Side-chain changes in a nanobody against an SseB domain protein

The target is an SseB protein N-terminal domain-containing protein from Microbacteriaceae: MARPAPAFPKTYANRPLRTALEAFAAHPDESTLEAMLDAMTRGGLVIDLTGTTDAGDPQARTILSTDGRQILPLFTSVTELRAAVPPAARKAVRATILPAPIALRLVEGGDIVAVQFDAGSIAQIVTRPFVDRALARLSPDGE

The starting binder is a nanobody of 112 residues: EVQLVESGGGLVQAGGSLRLSCVASGIGANTDAMAWYRQPPGNERDWVATIFGRLTYAADSVKGRFTVSRDNAKNTLYLQMNSLEPEDTATYYCWDLLQEIWGQGTLVTVSS

Co-folded model of the target and the binder:
Amino acid sequence: MARPAPAFPKTYANRPLRTALEAFAAHPDESTLEAMLDAMTRGGLVIDLTGTTDAGDPQARTILSTDGRQILPLFTSVTELRAAVPPAARKAVRATILPAPIALRLVEGGDIVAVQFDAGSIAQIVTRPFVDRALARLSPDGE
Amino acid sequence: EVQLVESGGGLVQAGGSLRLSCVASGIGANTDAMAWYRQPPGNERDWVATIFGRLTYAADSVKGRFTVSRDNAKNTLYLQMNSLEPEDTATYYCWDLLQEIWGQGTLVTVSS
Repeated sequence: MARPAPAFPKTYANRPLRTALEAFAAHPDESTLEAMLDAMTRGGLVIDLTGTTDAGDPQARTILSTDGRQILPLFTSVTELRAAVPPAARKAVRATILPAPIALRLVEGGDIVAVQFDAGSIAQIVTRPFVDRALARLSPDGE
Repeated sequence: EVQLVESGGGLVQAGGSLRLSCVASGIGANTDAMAWYRQPPGNERDWVATIFGRLTYAADSVKGRFTVSRDNAKNTLYLQMNSLEPEDTATYYCWDLLQEIWGQGTLVTVSS
């Protein structure tokens, strides 16, 4: 009996965002920035749930900066998440893939000052004001 | 081990409302990271809405009409469907994002 496939299977890759990240990294300017901000709100993003317990709300793993503020790692694919984790820790990795707007809004749940895309390769930091600017382009889901 | 059971489907006139439920049971069951999908007759799957913690997001086609919510005490995910249209006719499935399992589906038929 065929059930629908999930929108983001584990083989999913957000290739448009990956392309926009690479373009911005190669030639950072207003045009490549705008393309990256537009792409980061589309499709799905992989989040690292390692350490989430069955009993609590799911918790995206964050990285602490040297001043103690949080950075949210996000990934364009599960392959990129695995590339960011030492081989010895890969068996413990838990991941899920969320619609990009939900994944980005995880910054709203704490003192998160930036997201970092694909930390095992491009490692592109996008600071909170730019994340907020990308999210502001979306239609509200209601109140 | 974890099981999802949808209910609340039925026949409703256009403009009407329905509330679907998805009860999660078994060891490790919870409703913190869930989604609703639908499959119209003879068509491919459509994503409807996702809930992750307190965050929700709905597909453009249902935004403003459908609301996803949950009651953690009952391990139940809800889909409130308002202003129903014949195009909303489908079998509705819940999906657990973390366990990667589907429910059995519940049929919604919207007549004109």

Residues are numbered sequentially along each chain, not by an antibody scheme. The binder's CDR2 lies against a largely nonpolar target patch that includes Leu49, Pro58, Leu98, Pro99, Pro101, Ile102 and Leu106. Its framework and CDR3 meet the target's N-terminal stretch from Arg3 to Lys10, and CDR1 reaches the target loop carrying Asp54 and Asp57.

All structures here are predictions, and all effects on binding are computed from their interface scores, not measured. Each trial alters the reference, meaning the best design so far, and is compared with it.

Trial 1. What happens on changing the binder's Tyr57 to Ile, in CDR2? Result: The change is expected to hurt. Tyr57 rests against the target's Pro101 and Ile102, while the variant cannot be placed on the target with confidence. A shorter, branched side chain may cover this spot less well in the present setting.

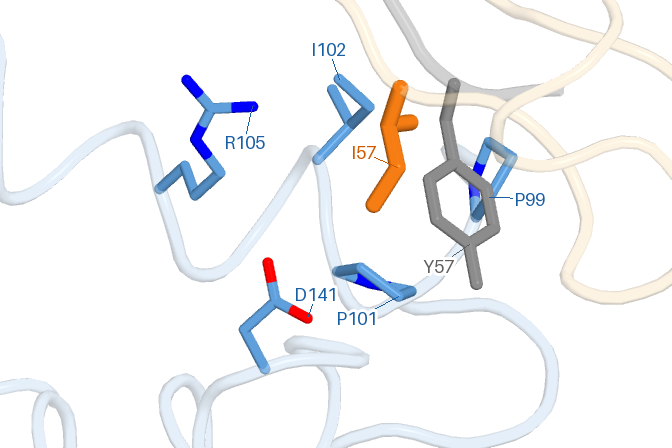
Tyr57 to Ile near target Pro99, Pro101 and Ile102, with the old side chain gray, the new one orange and target residues blue, as in all close-ups. Each close-up shows one of several predicted models, with close polar atoms joined by dashes; the text follows the consensus of the predictions, so the two can differ.

Trial 2. How does the binder fare with Thr50 to Leu and Thr56 to Arg, both in CDR2? Result: It is far inferior by the score. Thr50 touches the target's Pro99 and Ile102, and Thr56 only grazes its Ile102 and Arg105. The new arginine might be repelled by target Arg105, but no reliable complex emerges and neither change is isolated.

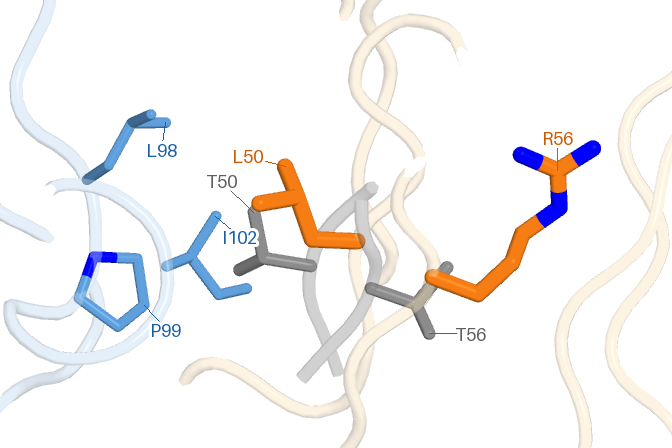
Thr50 to Leu and Thr56 to Arg, with target Leu98, Pro99 and Ile102.

Trial 3. What follows from changing the binder's Tyr57 to Phe in CDR2 and Glu100 to Met in CDR3? Result: The pair is expected to hurt badly. Phenylalanine keeps the ring that meets target Pro101 and Ile102 but drops the hydroxyl, and methionine cannot maintain the salt bridge to target Lys10. Either loss could matter, and the variant's placement is too uncertain to say more.

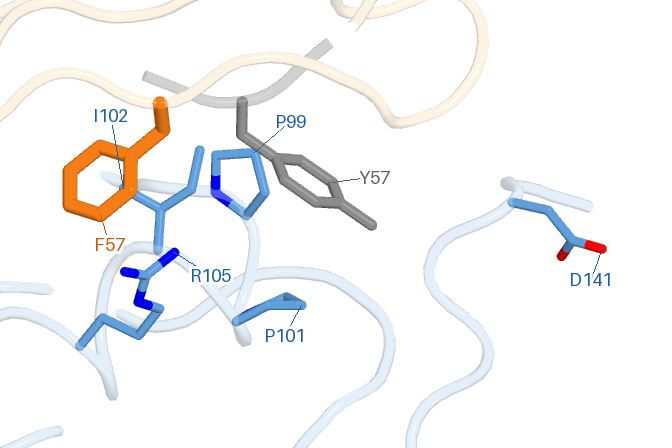
Tyr57 to Phe, with target Pro99, Pro101, Ile102 and Arg105.

Trial 4. What is the effect of Asn30 to Leu in the binder's CDR1, together with Thr56 to Val in CDR2? Result: By the score, this design is far inferior. Asn30 hydrogen-bonds to the backbone of target Asp54, which a leucine side chain cannot do. Valine keeps threonine's shape near target Ile102 but lacks its hydroxyl. No dependable binding arrangement is found, and this trial cannot divide the blame.

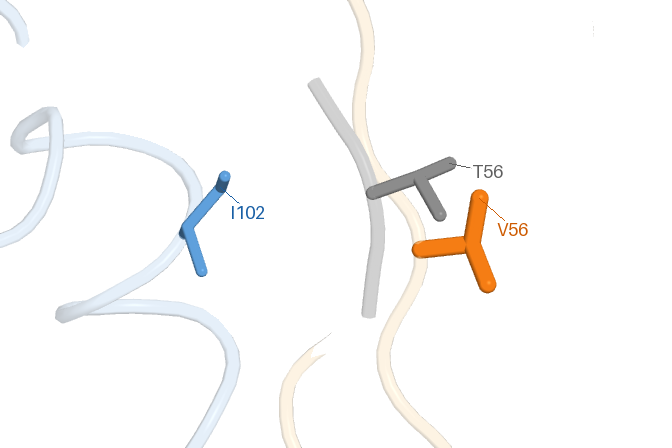
Thr56 to Val, with target Ile102.

Trial 5. What does the binder's Asn30 to Leu do alone? Result: It is expected to hurt greatly. The complex again becomes uncertain, so this change suffices for a large loss without Val56. The hydrogen bond to the target's Asp54 backbone probably helps hold CDR1 against this polar loop.

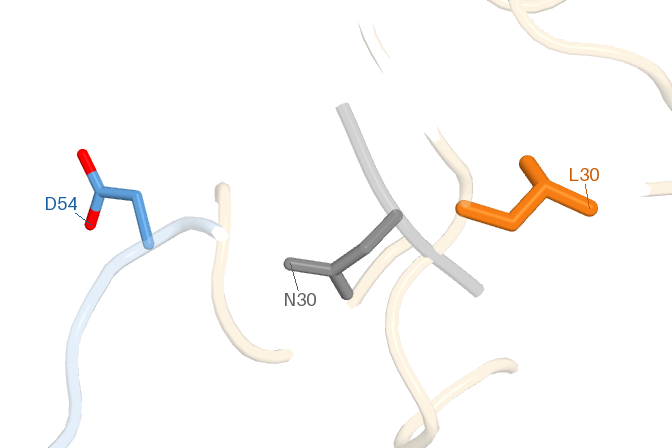
Asn30 to Leu, with target Asp54.

Trial 6. How does changing Ala58 to Leu in the binder's CDR2 turn out? Result: The variant is inferior by the score. Neither side chain keeps a consistent contact with the target, so the contacts do not explain the loss.

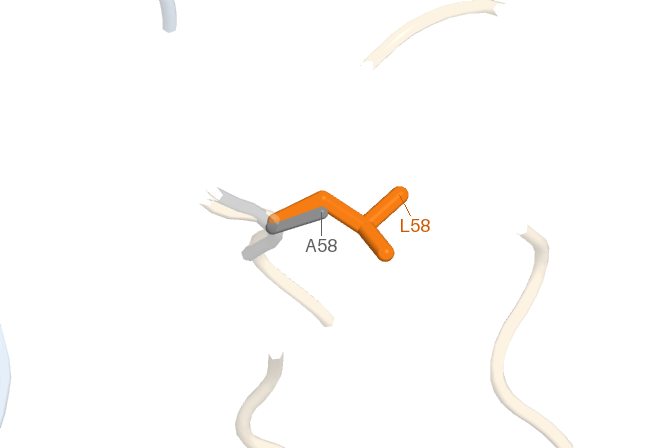
Ala58 to Leu, with no target residue near enough to draw.

Trial 7. What comes of changing the binder's Leu55 to Ala, also in CDR2? Result: This is expected to hurt severely. Leu55 lies along the target helix at Ile102, Arg105 and Leu106, whereas the alanine variant has no well-defined position. A lone methyl group is probably too small to cover that surface.

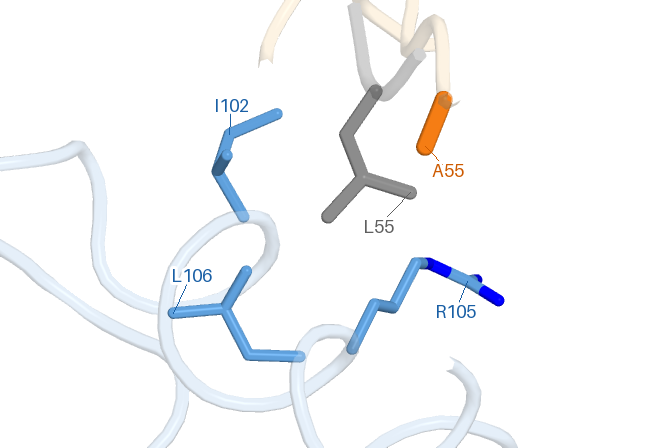
Leu55 to Ala, with target Ile102, Arg105 and Leu106.

Trial 8. And what of Leu97 to Ala in the binder's CDR3? Result: The design is far inferior by the score. Leu97 only brushes the target strand at Thr96, Ile97 and Leu98, yet shortening it leaves no trustworthy complex. Such light contacts hardly explain the loss; the leucine may help shape its own loop.

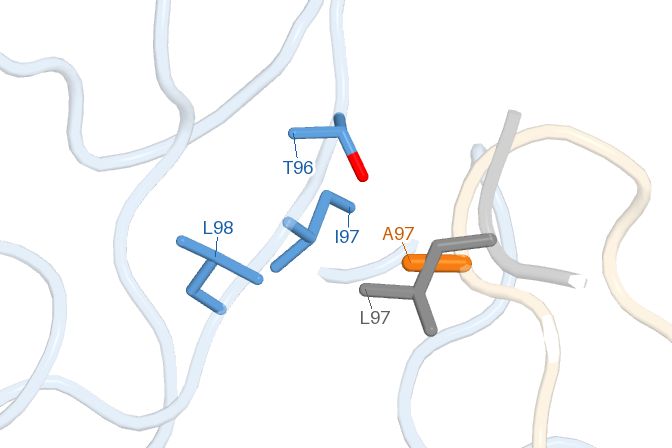
Leu97 to Ala, with target Thr96, Ile97 and Leu98.

Trial 9. How does the binder respond to Phe52 to Asn in CDR2? Result: The change is expected to hurt a great deal. Phe52 sits among the target's Ile47, Leu49, Pro58, Leu98 and Leu106, while the variant cannot be reliably positioned. A small polar amide presumably fills this hydrophobic pocket poorly and is costly to remove from water.

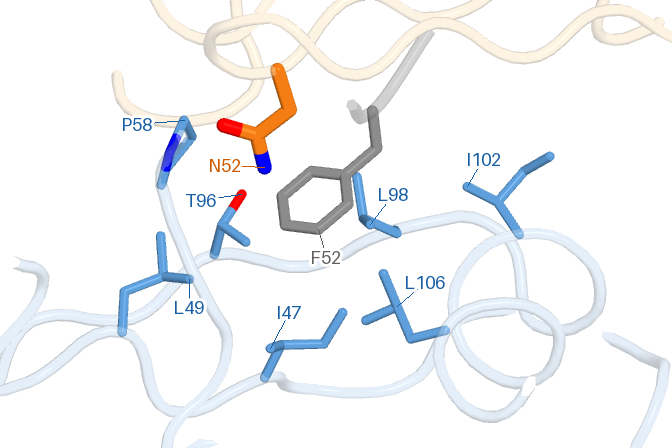
Phe52 to Asn, with target Ile47, Leu49, Pro58, Leu98 and Leu106.

Trial 10. What about Phe52 to Trp at the same binder position? Result: Tryptophan is inferior by the score. It keeps target Leu49, Pro58, Leu98 and Leu106 but trades Ile47 for Thr96, and the binder's Thr50 loses touch with target Pro99. The pocket seems to accept the larger ring only at some cost to the surrounding fit.

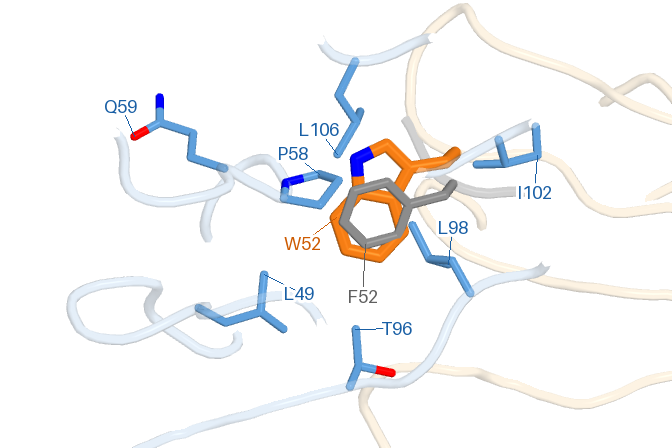
Phe52 to Trp, with target Leu49, Pro58, Thr96, Leu98 and Leu106.

Trial 11. What does Leu97 to Tyr do in the binder's CDR3? Result: The design is about level by the score, and the reference stays. Tyr97 settles against target Leu98, and binder Trp102 gains a hydrogen bond to the backbone of target Ala5, but binder Thr50 parts from target Pro99. These effects may cancel. Taken with the alanine variant, this suggests that the position needs some bulk.

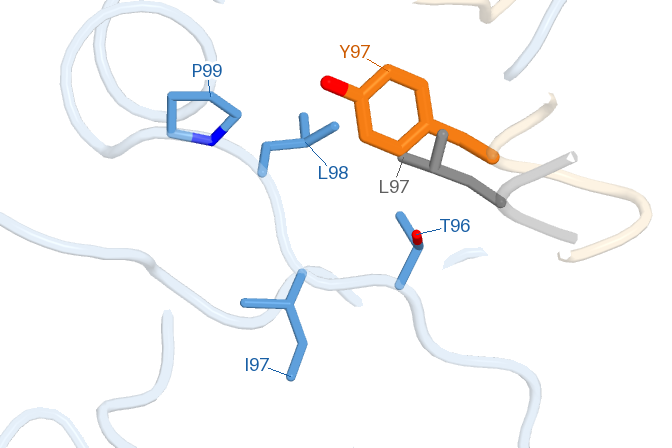
Leu97 to Tyr, with target Thr96, Ile97, Leu98 and Pro99.

Trial 12. How does Tyr57 to His in the binder's CDR2 compare? Result: It is expected to help, and this design becomes the reference. Histidine keeps the contacts with target Pro101 and Ile102 and adds a hydrogen bond to target Glu143, while binder Lys63 gains one to target Ser139. These bonds may explain the gain, although Glu143 ends the chain and could be mobile.

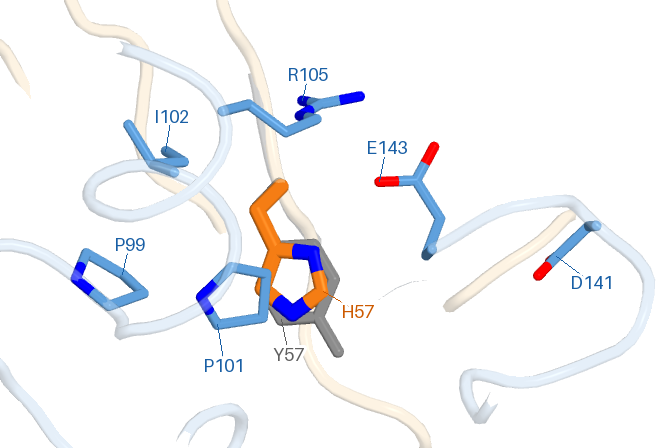
Tyr57 to His, with target Pro101, Ile102 and Glu143.

Trial 13. With His57 in place, what follows from the binder's Thr50 to Tyr? Result: The variant is superior by the score and is carried forward. Threonine touches target Pro99 and Ile102, whereas tyrosine reaches Phe8, Leu98 and Pro99. Its ring spans the target's N-terminal stretch and strand, which plausibly outweighs three losses: binder Phe52 leaves target Ile47, binder Leu98 leaves target Thr96, and binder Lys63 loses its bond to target Ser139.

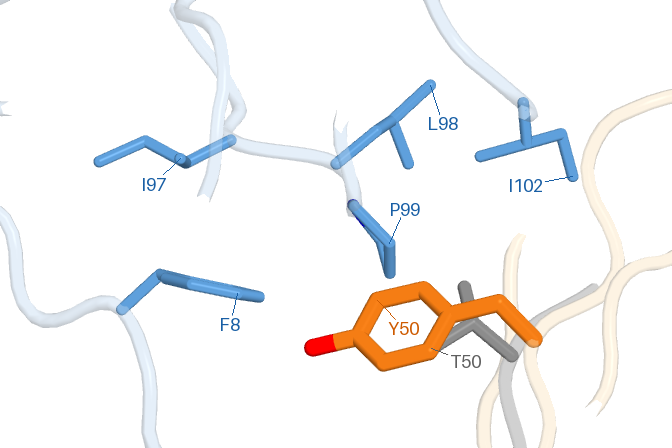
Thr50 to Tyr, with target Phe8, Leu98, Pro99 and Ile102.

Trial 14. What happens when the binder takes Asp32 to Glu in CDR1 and His57 to Ile in CDR2? Result: Together they are expected to help, and both enter the reference. The longer Glu32 keeps target Pro58 and adds contact with target Asp57, though the two negative charges remain close. Ile57 touches target Pro99 as well as Pro101 and Ile102. Neither change can be credited alone. Since isoleucine is inferior to tyrosine here in trial 1, its value may depend on neighbours such as binder Tyr50.

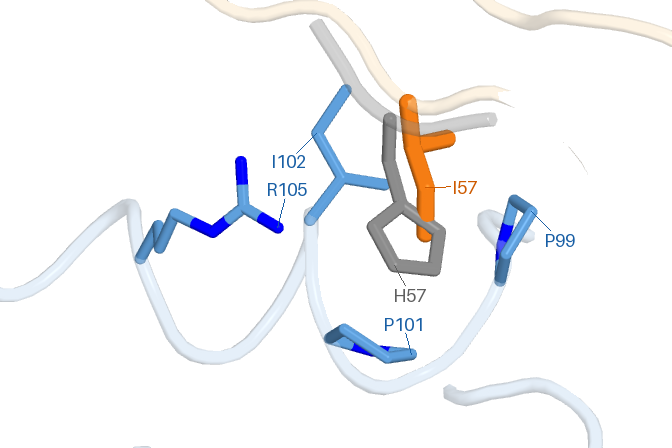
His57 to Ile, with target Pro99, Pro101, Ile102 and Arg105.

Trial 15. How does the binder fare with Tyr50 to Val in CDR2 and Trp95 to Tyr in CDR3? Result: It is far inferior by the score. Val50 touches only target Ile102, giving up Phe8, Leu98 and Pro99. Tyr95 keeps target Pro6 and adds contact and a backbone hydrogen bond at Ala7, but binder Tyr37 loses its own bond there and its contact with Pro6. Binder Leu55 also leaves target Ile102. New contacts from binder Leu97 and Glu100 apparently cannot compensate, and either change could be responsible.

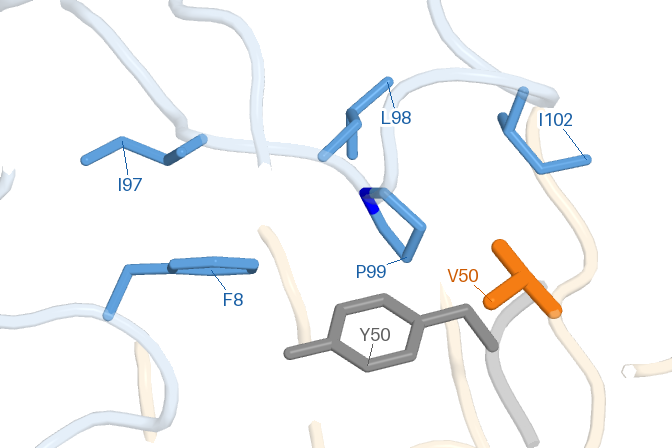
Tyr50 to Val, with target Phe8, Leu98, Pro99 and Ile102.

Trial 16. What is the effect of Gly28 to Trp in the binder's CDR1? Result: It is expected to hurt considerably. Glycine has no lasting target contact, while tryptophan meets target Asp54 and Ala55, and the backbone of binder Leu98 gains a hydrogen bond to target Arg94. These added contacts do not account for the loss; perhaps the loop needs glycine's backbone freedom.

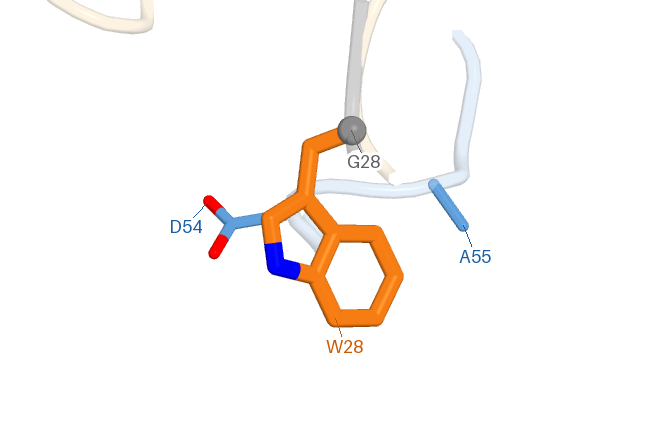
Gly28 to Trp, with target Asp54 and Ala55.

The best design overall comes from trial 14 and is far superior to the start by the score, with a confidently predicted interface. It carries Asp32 to Glu, Thr50 to Tyr and Tyr57 to Ile: EVQLVESGGGLVQAGGSLRLSCVASGIGANTEAMAWYRQPPGNERDWVAYIFGRLTIAADSVKGRFTVSRDNAKNTLYLQMNSLEPEDTATYYCWDLLQEIWGQGTLVTVSS

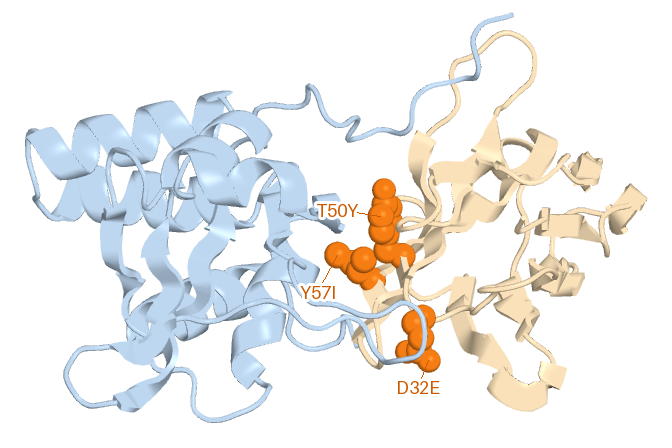
The whole final complex, with the target pale blue, the binder pale orange and the side chains that differ from the start as orange spheres.

Against this target, the predictions favor a CDR2 that covers the nonpolar patch with well-sized side chains. Binder Phe52 suits the pocket of target Leu49, Pro58, Leu98 and Leu106, binder Tyr50 spans target Phe8, Leu98 and Pro99, and binder Leu55 covers the helix. At binder position 57, histidine is preferred to tyrosine in the starting design, while isoleucine is favored only in the design that also has Tyr50 and Glu32.

Around that core, the predictions favor keeping the binder's Asn30 as a hydrogen-bond partner for target Asp54, glycine at 28, and a bulky residue such as leucine or tyrosine at 97. In the best model, binder Tyr37, Arg45, Trp95 and Trp102 hold the target's N-terminal stretch and binder Glu100 pairs with target Lys10, though none is tested alone. The predictions argue against shrinking binder positions 55 or 97 to alanine, placing a small polar or oversized residue at 52, making 30 nonpolar, and adding bulk at 28 or 58.